# Nanobody design against an acyl carrier protein

The target was an acyl carrier protein from Pseudonocardiaceae.

Target sequence: MDTDRIRETIIGFLRQVDGVPEHPSTEATFDELGVDSMSTMDLLLLVEKEFGIEIPDDRLPTITTVDRMVDFVASADQEARK

Starting nanobody, numbered sequentially like the target: EVQLQASGGGLVQAGGSLRLSCAASGSDFGIVSMAWYRQSPGKERELVAKSRLGRITYADSVKGRFTISNDAAKNTVDLQMNSLKPEDTAVYYCNAVALFIPSGLIDLENVWGQGTQVTVSS

This is the structural model for those sequences.
């Protein structure tokens, strides 16, 4: 799956969160977008299910923006194809 | 900061049942996982059951007898223990990994509850 499709999918999940704009900045942190801790957990669940991945707990602190989440998902998909 | 409160231990005859409950409390947190561990004298602490983002894992020794379940509205995880055996005798510990979103960071806290004794007599 290419990076643009991954990004659009994740943005689609974010739009389900109250207060998140239609076109959220992909460089803003989830906190800056108004996503609280519980909504962040919902987002992680949706991402893990949609892309068939498990994000290691020690990597969660680094996945603070849409851009970083896209990078992680794209990297995980690429490793699975090797 | 998250705190865990565990309850439900006690003494039961072999073949009996017990239900353990663990409640998480705090402000502005999410739960990545909740789990039950146990420790018998002279042995290392072992995983009994874990729920992580909807994925459930059981130790082989308890499959079919124990059921982990969670109630998101109450931030609780329960362990229903059926068909108890003397070898299930242990101190049971609730564990959680909590997530916090402070000022543009994602922070994780690994939290343990106080142990609760389960004793299964023959």
């Amino acid at each position: 799956m290419d990076t643009d499709r991954i990004r659009e999918t994740i943005i689609g999940f974010l739009r389900q969160v109250d207060g998140v704009p239609e076109h959220p900045s992909t460089e803003a942190t989830f906190d800056e977008l108004g996503v609280d801790s519980m909504s962040t957990m919902d987002l992680l669940l949706l991402v893990e299910k949609e892309f068939g991945i498990e994000i290691p707990d020690d990597r969660l602190p680094t996945i603070t923006t849409v851009d970083r989440m896209v990078d992680f998902v794209a990297s995980a998909d690429q490793e699975a194809r090797k | 900061e998250v705190q865990l409160q565990a309850s439900g231990g006690g003494l039961v005859q072999a073949g009996g049942s017990l239900r353990l409950s663990c409640a998480a409390s705090g402000s502005d947190f999410g739960i990545v996982s909740m789990a039950w561990y146990r420790q018998s004298p002279g042995k290392e602490r072992e995983l009994v059951a874990k729920s992580r983002l909807g994925r459930i894992t059981y130790a082989d020794s308890v499959k079919g007898r124990f059921t982990i379940s969670n109630d998101a509205a109450k931030n609780t995880v329960d362990l229903q223990m059926n068909s108890l055996k003397p070898e299930d005798t242990a101190v049971y510990y609730c564990n959680a990994v909590a997530l916090f979103i402070p000022s543009g960071l994602i922070d994780l806290e690994n939290v343990w509850g106080q142990g609760t004794q389960v004793t299964v007599s023959s």

All structures and effects on binding described here were computed, not measured.

## Round 1: L to G at position 105

With G replacing L105 in the binder's CDR3, the modelled interaction got stronger. The leucine had only grazed target T64, and the glycine lay lightly against target D31 and T64. Binder I106 stopped packing on target L60, so added contact did not explain the gain; glycine may instead have let the loop bend more comfortably. This variant became the parent sequence.

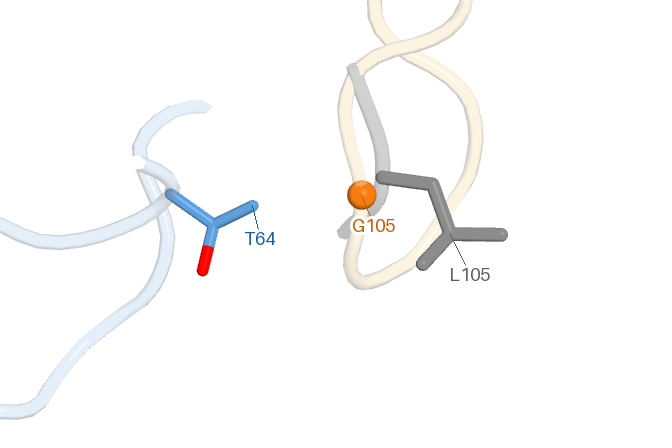
L to G at position 105 near target T64, with the old side chain gray, the new one orange and target residues blue, as in all close-ups. Only one of the repeated predictions is pictured each time, with dashes for its possible hydrogen bonds; some don't hold up in repeat predictions, and the text doesn't count them.

## Round 2: F to I at position 29, V to I at position 97, L to V at position 99

The variant carrying I29, I97 and V99 came out far behind in the prediction and was dropped. Binder positions 29 and 97 remained marginal contacts. In CDR3, L99 had packed against target S37, T40 and M41, whereas the shorter valine kept only the backbone hydrogen bond to S37. Binder D28 also lost its bond to that serine. Reduced coverage of this helix was a plausible cause, although no change was isolated.

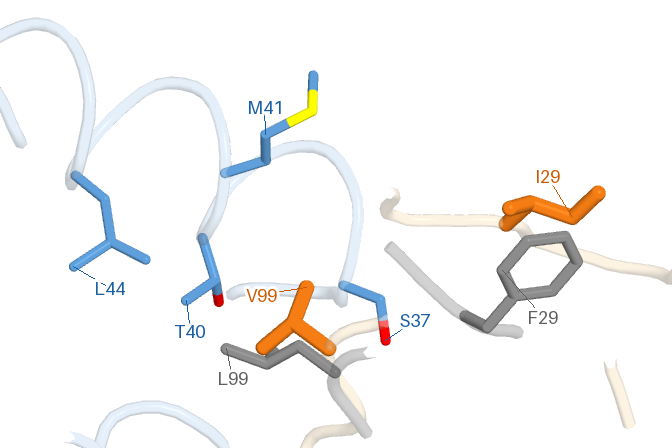
L to V at position 99 and F to I at position 29, with target S37, T40, M41 and L44.

## Round 3: S to R at position 103

Arginine in place of the binder's S103 left the predicted interaction about the same. Both residues merely brushed target D31 from CDR3, and the added positive charge formed no salt bridge with it. The parent sequence was retained.

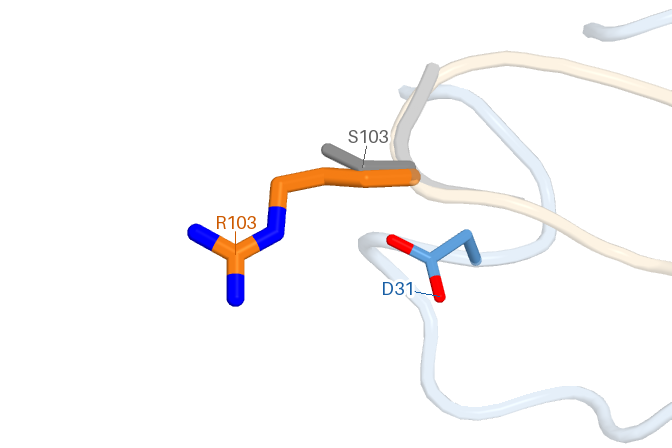
S to R at position 103, beside target D31.

## Round 4: R to K at position 52

Exchanging R52 for lysine in the binder's CDR2 had a neutral predicted effect. Arginine had formed salt bridges with target E48 and D57 and a hydrogen bond to the backbone of target I55. Lysine kept the D57 and I55 contacts, while binder R55 took up E48, perhaps compensating. The change was not kept.

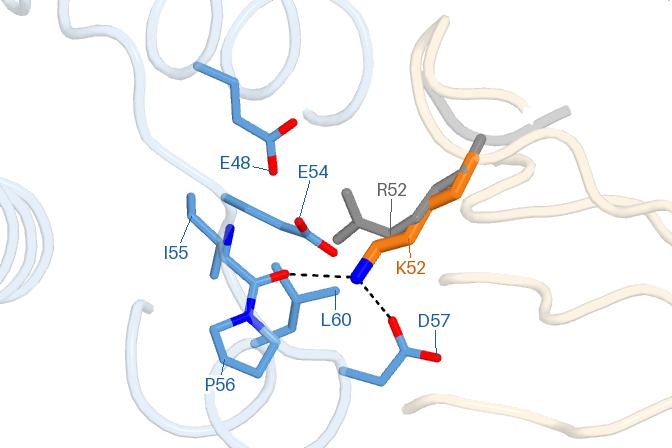
R to K at position 52, among target E48, E54, I55, D57 and L60.

## Round 5: G to Q at position 104

With glutamine at binder position 104, the design scored below the parent sequence. The backbone of G104, in CDR3, had hydrogen-bonded to target D31; glutamine bonded to target E32 instead. Glycine permits backbone angles that other residues disfavor, which may have been needed to reach D31. G104 stayed.

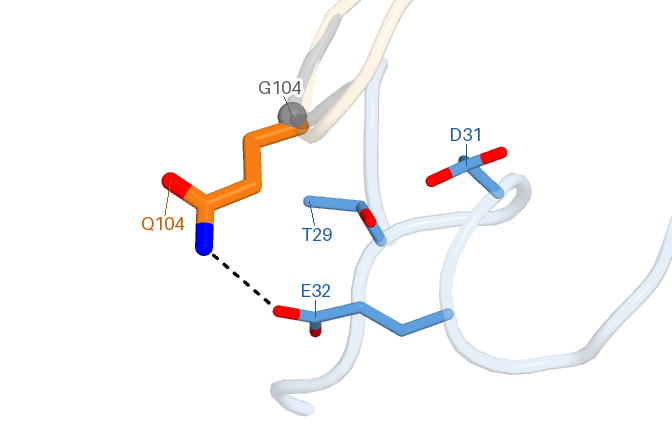
G to Q at position 104, with target T29, D31 and E32.

## Round 6: G to N at position 30, L to F at position 53, V to A at position 97

Together, N30, F53 and A97 made the nanobody much less likely to bind, by the model. In the parent sequence, binder L53 packed on target M41 and E48, G30 lay near target S37 and M41, and V97 skimmed target D57. The variant could not be placed reliably, so its contacts offered no explanation, and it was discarded.

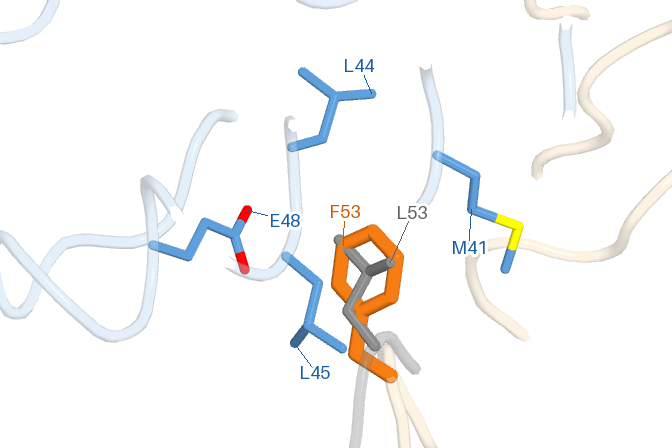
L to F at position 53, with target M41, L44, L45 and E48.

## Round 7: I to A at position 31, I to V at position 101, S to R at position 103

The combination of A31, V101 and R103 came out ahead in the prediction and became the parent sequence. Valine retained the isoleucine's packing on target D31, S37 and T40 and its backbone bond to S37, and also reached target F30. The smaller side chain may have let CDR3 settle closer. Binder A31, like the isoleucine before it, hardly met target M41, and binder V32 and L99 stopped packing on that methionine. R103 had been neutral alone, which pointed toward the other two changes without separating them.

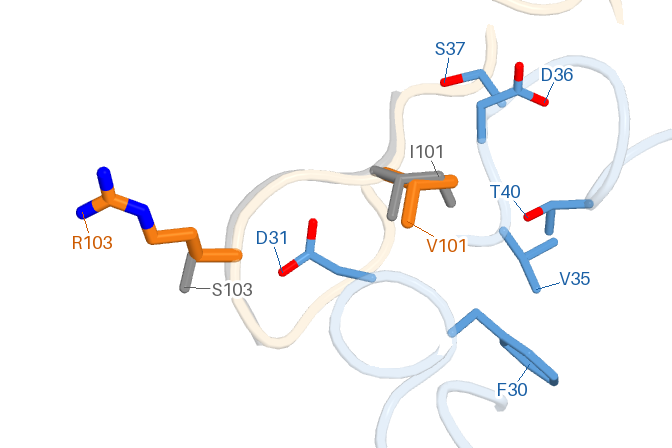
I to V at position 101 and S to R at position 103, with target F30, D31, D36, S37 and T40.

## Round 8: L to Y at position 53, I to Y at position 106, L to K at position 108

Introducing Y53, Y106 and K108 had a strongly negative predicted effect, and no dependable complex emerged. Binder I106 had packed on target P61 and T64, L108 had packed on target D57 and L60, and L53 had lightly touched the target helix bearing M41. Bulky tyrosines and a charged lysine may have fitted these partly nonpolar surfaces poorly, but the cause could not be located. None was kept.

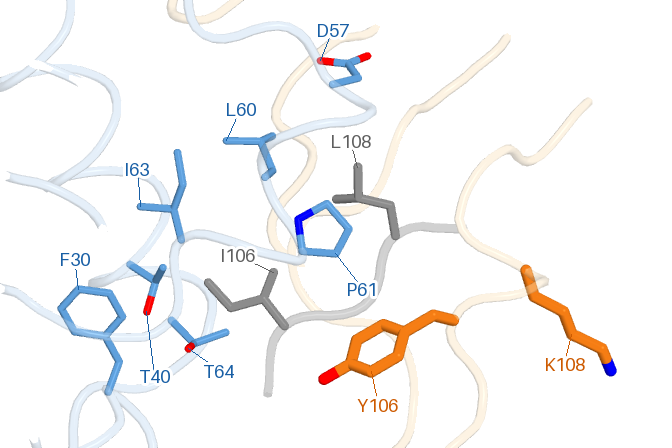
I to Y at position 106 and L to K at position 108, overlaid on the parent's pose with target F30, D57, L60, P61 and T64.

## Round 9: L to F at position 53, F to Y at position 100, G to S at position 105

The modelled interaction became much weaker with F53, Y100 and S105, and the variant was rejected. Phenylalanine packed on target M41, L44, L45 and E48, which leucine had only grazed, so more contact did not ensure a better result. Binder Y100 and S105 remained peripheral, near target S37 and T64 respectively. Binder D28 gained hydrogen bonding to S37 but approached target D36. Repulsion between these aspartates, or the loss of glycine's flexibility, may have contributed.

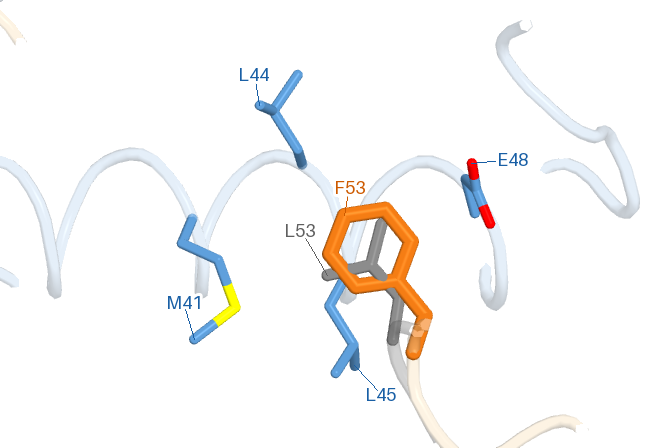
L to F at position 53, against target M41, L44, L45 and E48.

## Round 10: L to V at position 108

Shortening the binder's L108 to valine made no appreciable difference to the prediction. Packing at this CDR3 position shifted from target D57 and L60 to L60 and P61, suggesting that either aliphatic residue could cover the patch. The parent sequence stood.

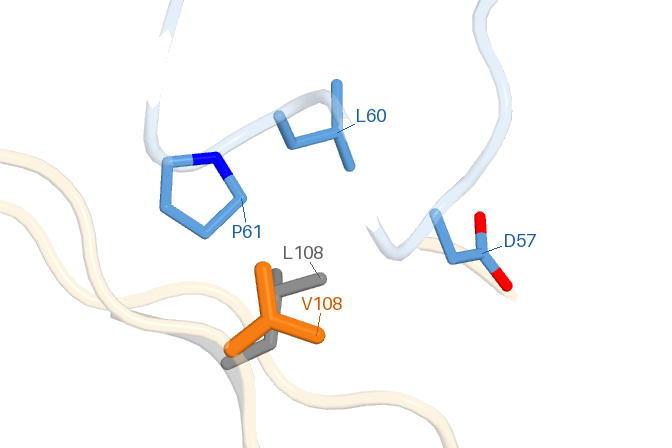
L to V at position 108, with target D57, L60 and P61.

## Round 11: G to A at position 30, V to L at position 97, L to V at position 108

With A30, L97 and V108, the design scored above the parent sequence and replaced it. In CDR1, alanine packed on target S37, M38 and M41, which glycine had scarcely reached. The longer L97 turned a glancing contact with target D57 into packing, and binder L99 gained a backbone bond to S37. V108 again rested on target L60 and P61. Since it had been neutral alone, modest filling of space at positions 30 and 97 was the likelier source of the gain.

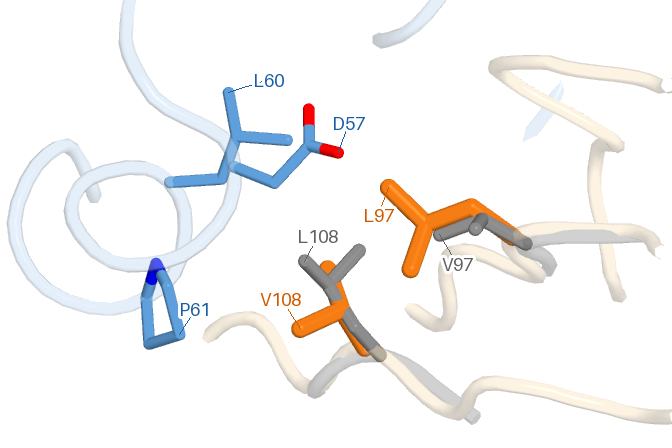
L to V at position 108 and V to L at position 97, with target D57, L60 and P61.

## Round 12: D to N at position 28, F to L at position 100, G to E at position 105

The predicted effect of N28, L100 and E105 was negative, and they were not adopted. Binder position 28 kept its backbone bond to target S37, and position 100 still only brushed that serine. E105 lost glycine's light contact with target D31, while binder V101 and I106 both came off target F30. An acidic side chain replacing glycine may have displaced the loop on this acidic target.

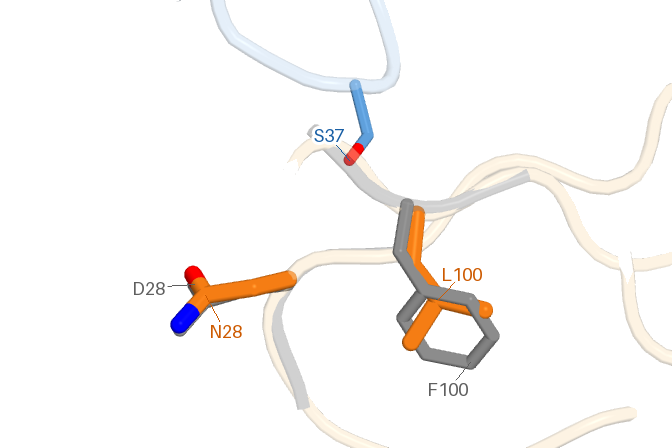
D to N at position 28 and F to L at position 100, near target S37.

## Round 13: D to N at position 28, L to T at position 97, I to E at position 106

The design bearing N28, T97 and E106 fell far behind in the prediction and was set aside. N28 preserved the backbone bond to target S37, and T97 added a hydrogen bond to target D57. However, binder I106 had packed on target F30, P61 and T64, and glutamate retained only T64. Binder L99 also lost its hold on S37, and V101 left F30. A charge beside the nonpolar F30 and P61 was probably unfavorable.

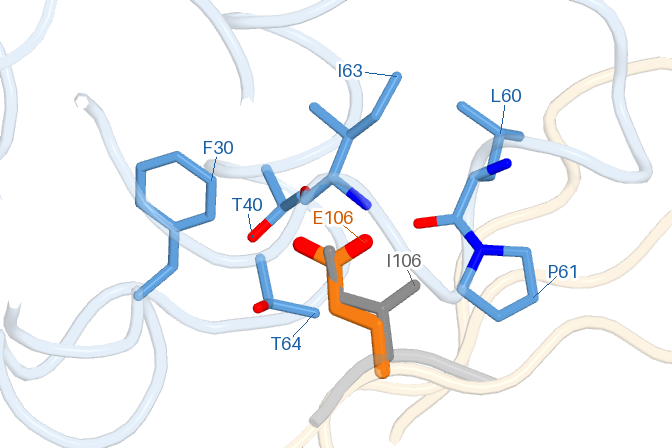
I to E at position 106, with target F30, L60, P61 and T64.

## Round 14: R to Y at position 52, R to T at position 103, I to L at position 106

Y52, T103 and L106 together scored level with the parent sequence, which was retained. Tyrosine gave up the salt bridges to target E48 and D57, but hydrogen-bonded to the backbone of target I55 and D57 and packed on D57. T103 remained marginal near target D31, and L106 packed only on target T64. A positive charge at binder position 52 therefore seemed dispensable, although gains and losses could have cancelled.

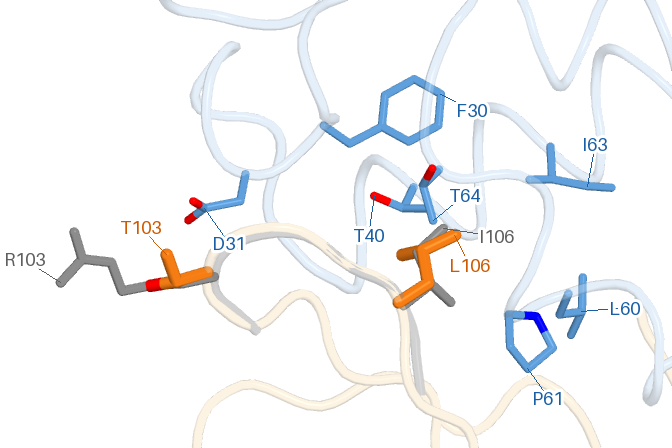
I to L at position 106 and R to T at position 103, with target F30, D31, P61 and T64.

## Round 15: A to I at position 31, L to V at position 97, V to I at position 101

Restoring the starting residues I31, V97 and I101 sharply weakened the modelled interaction, so the parent sequence stayed. Contacts at binder positions 31 and 97 changed little. Isoleucine at 101 lost valine's packing on target F30 and D36 and its backbone bond to target S37. Binder D28 and L99 also lost their bonds to S37, although F29 gained one. This was consistent with a tight fit around the serine, without singling out any one reversal.

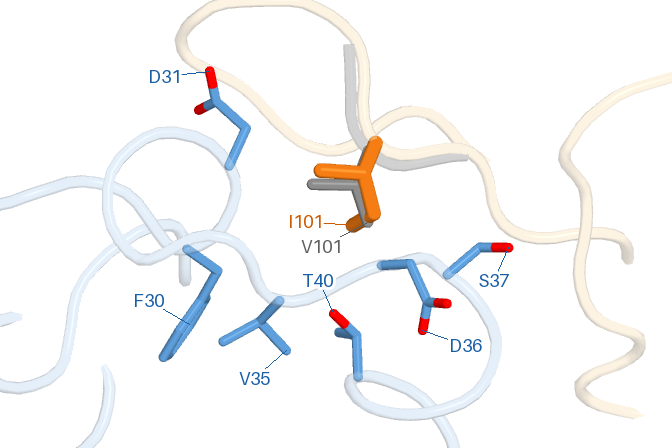
V to I at position 101, with target F30, D31, D36, S37 and T40.

## Round 16: R to K at position 52

On the current parent sequence, lysine at binder position 52 again left the prediction essentially unchanged. It lost the salt bridge to target E48 but held target D57 and the backbone of I55. Binder R55 already paired with E48, possibly making the lost bridge redundant. R52 was kept.

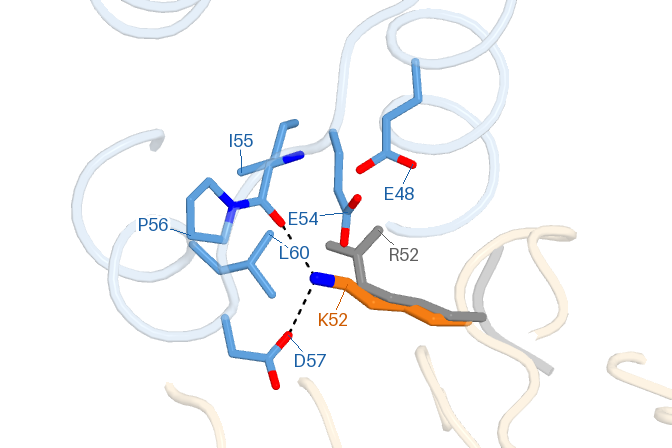
R to K at position 52, with target E48, E54, I55, D57 and L60.

## Round 17: A to L at position 30, R to H at position 55, L to R at position 97

With L30, H55 and R97, the nanobody was far less likely to bind, by the model, and no trustworthy arrangement was found. Leucine may have crowded the site where binder A30 met target S37, M38 and M41. Mostly uncharged histidine would poorly replace binder R55's salt bridges to target E48 and E54, and arginine at 97 brought no evident rescue despite the nearby target D57. These explanations remained conjecture, and the variant was dropped.

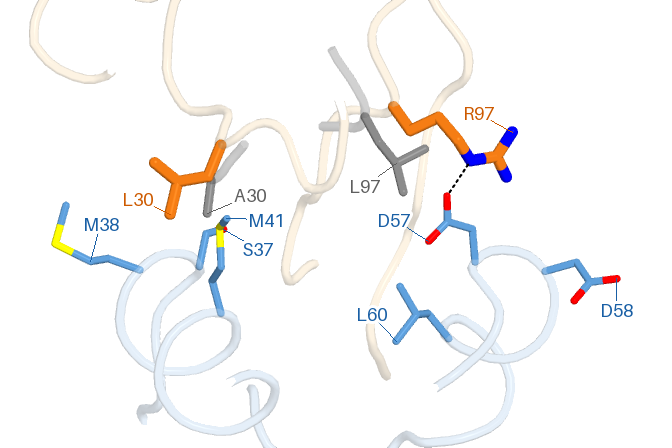
A to L at position 30 and L to R at position 97, with target S37, M38, M41 and D57.

## Round 18: L to I at position 97, P to I at position 102, G to L at position 105

The variant with I97, I102 and L105 scored below the parent sequence and was not kept. I97 still packed on target D57, and I102, like proline, only skirted target D31. L105 grazed target T64 but no longer D31. Binder L99 lost its backbone bond to target S37, and I106 left target F30. Removing both proline and glycine may have reshaped CDR3, in keeping with round 1.

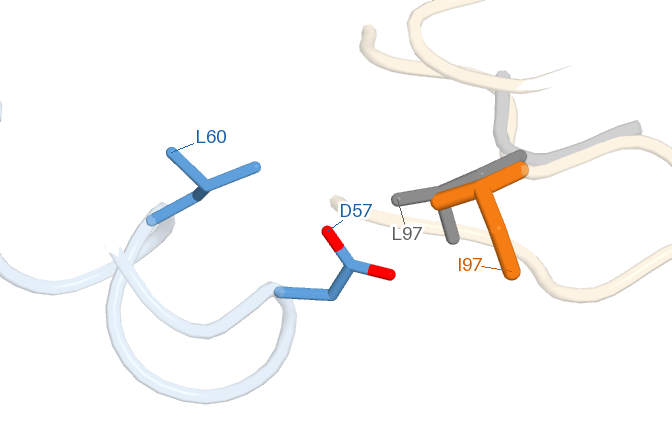
L to I at position 97, with target D57 and L60.

## Final design

The best design came from round 11 and finished far ahead of the start in the prediction, with a confidently modelled interface. It carried A30, A31, L97, V101, R103, G105 and V108.

Final sequence: EVQLQASGGGLVQAGGSLRLSCAASGSDFAAVSMAWYRQSPGKERELVAKSRLGRITYADSVKGRFTISNDAAKNTVDLQMNSLKPEDTAVYYCNALALFVPRGGIDVENVWGQGTQVTVSS

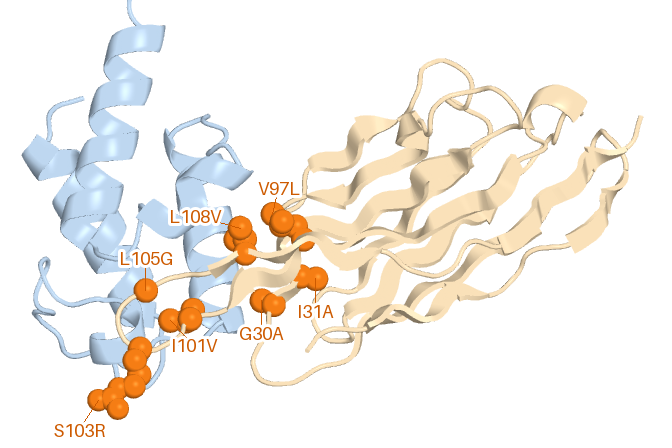
The final complex, with the target pale blue, the binder pale orange and side chains differing from the start as orange spheres.

## What the target wants from a binder

The predictions favored a close fit around target S37, with backbone hydrogen bonds from binder D28, L99 and V101. Aliphatic side chains of the right size accompanied these: alanine at 30 against target M38 and M41, leucine at 99 against T40, and valine at 101 reaching F30. Binder I106, leucine or valine at 108, and L97 covered the surface running from target F30 through T64, P61 and L60 to D57. Glycine was preferred at binder position 104, where it bonded to target D31, and at 105.

At the target's acidic patch of E48, E54 and D57, the model favored binder R55 alongside a residue at 52 able to bond to the target's I55 backbone, whether arginine, lysine or tyrosine. Binder position 103 was tolerant.

The predictions argued against replacing either CDR3 glycine and, less firmly because these changes came in groups, against aromatic residues at binder position 53, charges at 106 or 108, anything larger than alanine at 30, and shortening L99.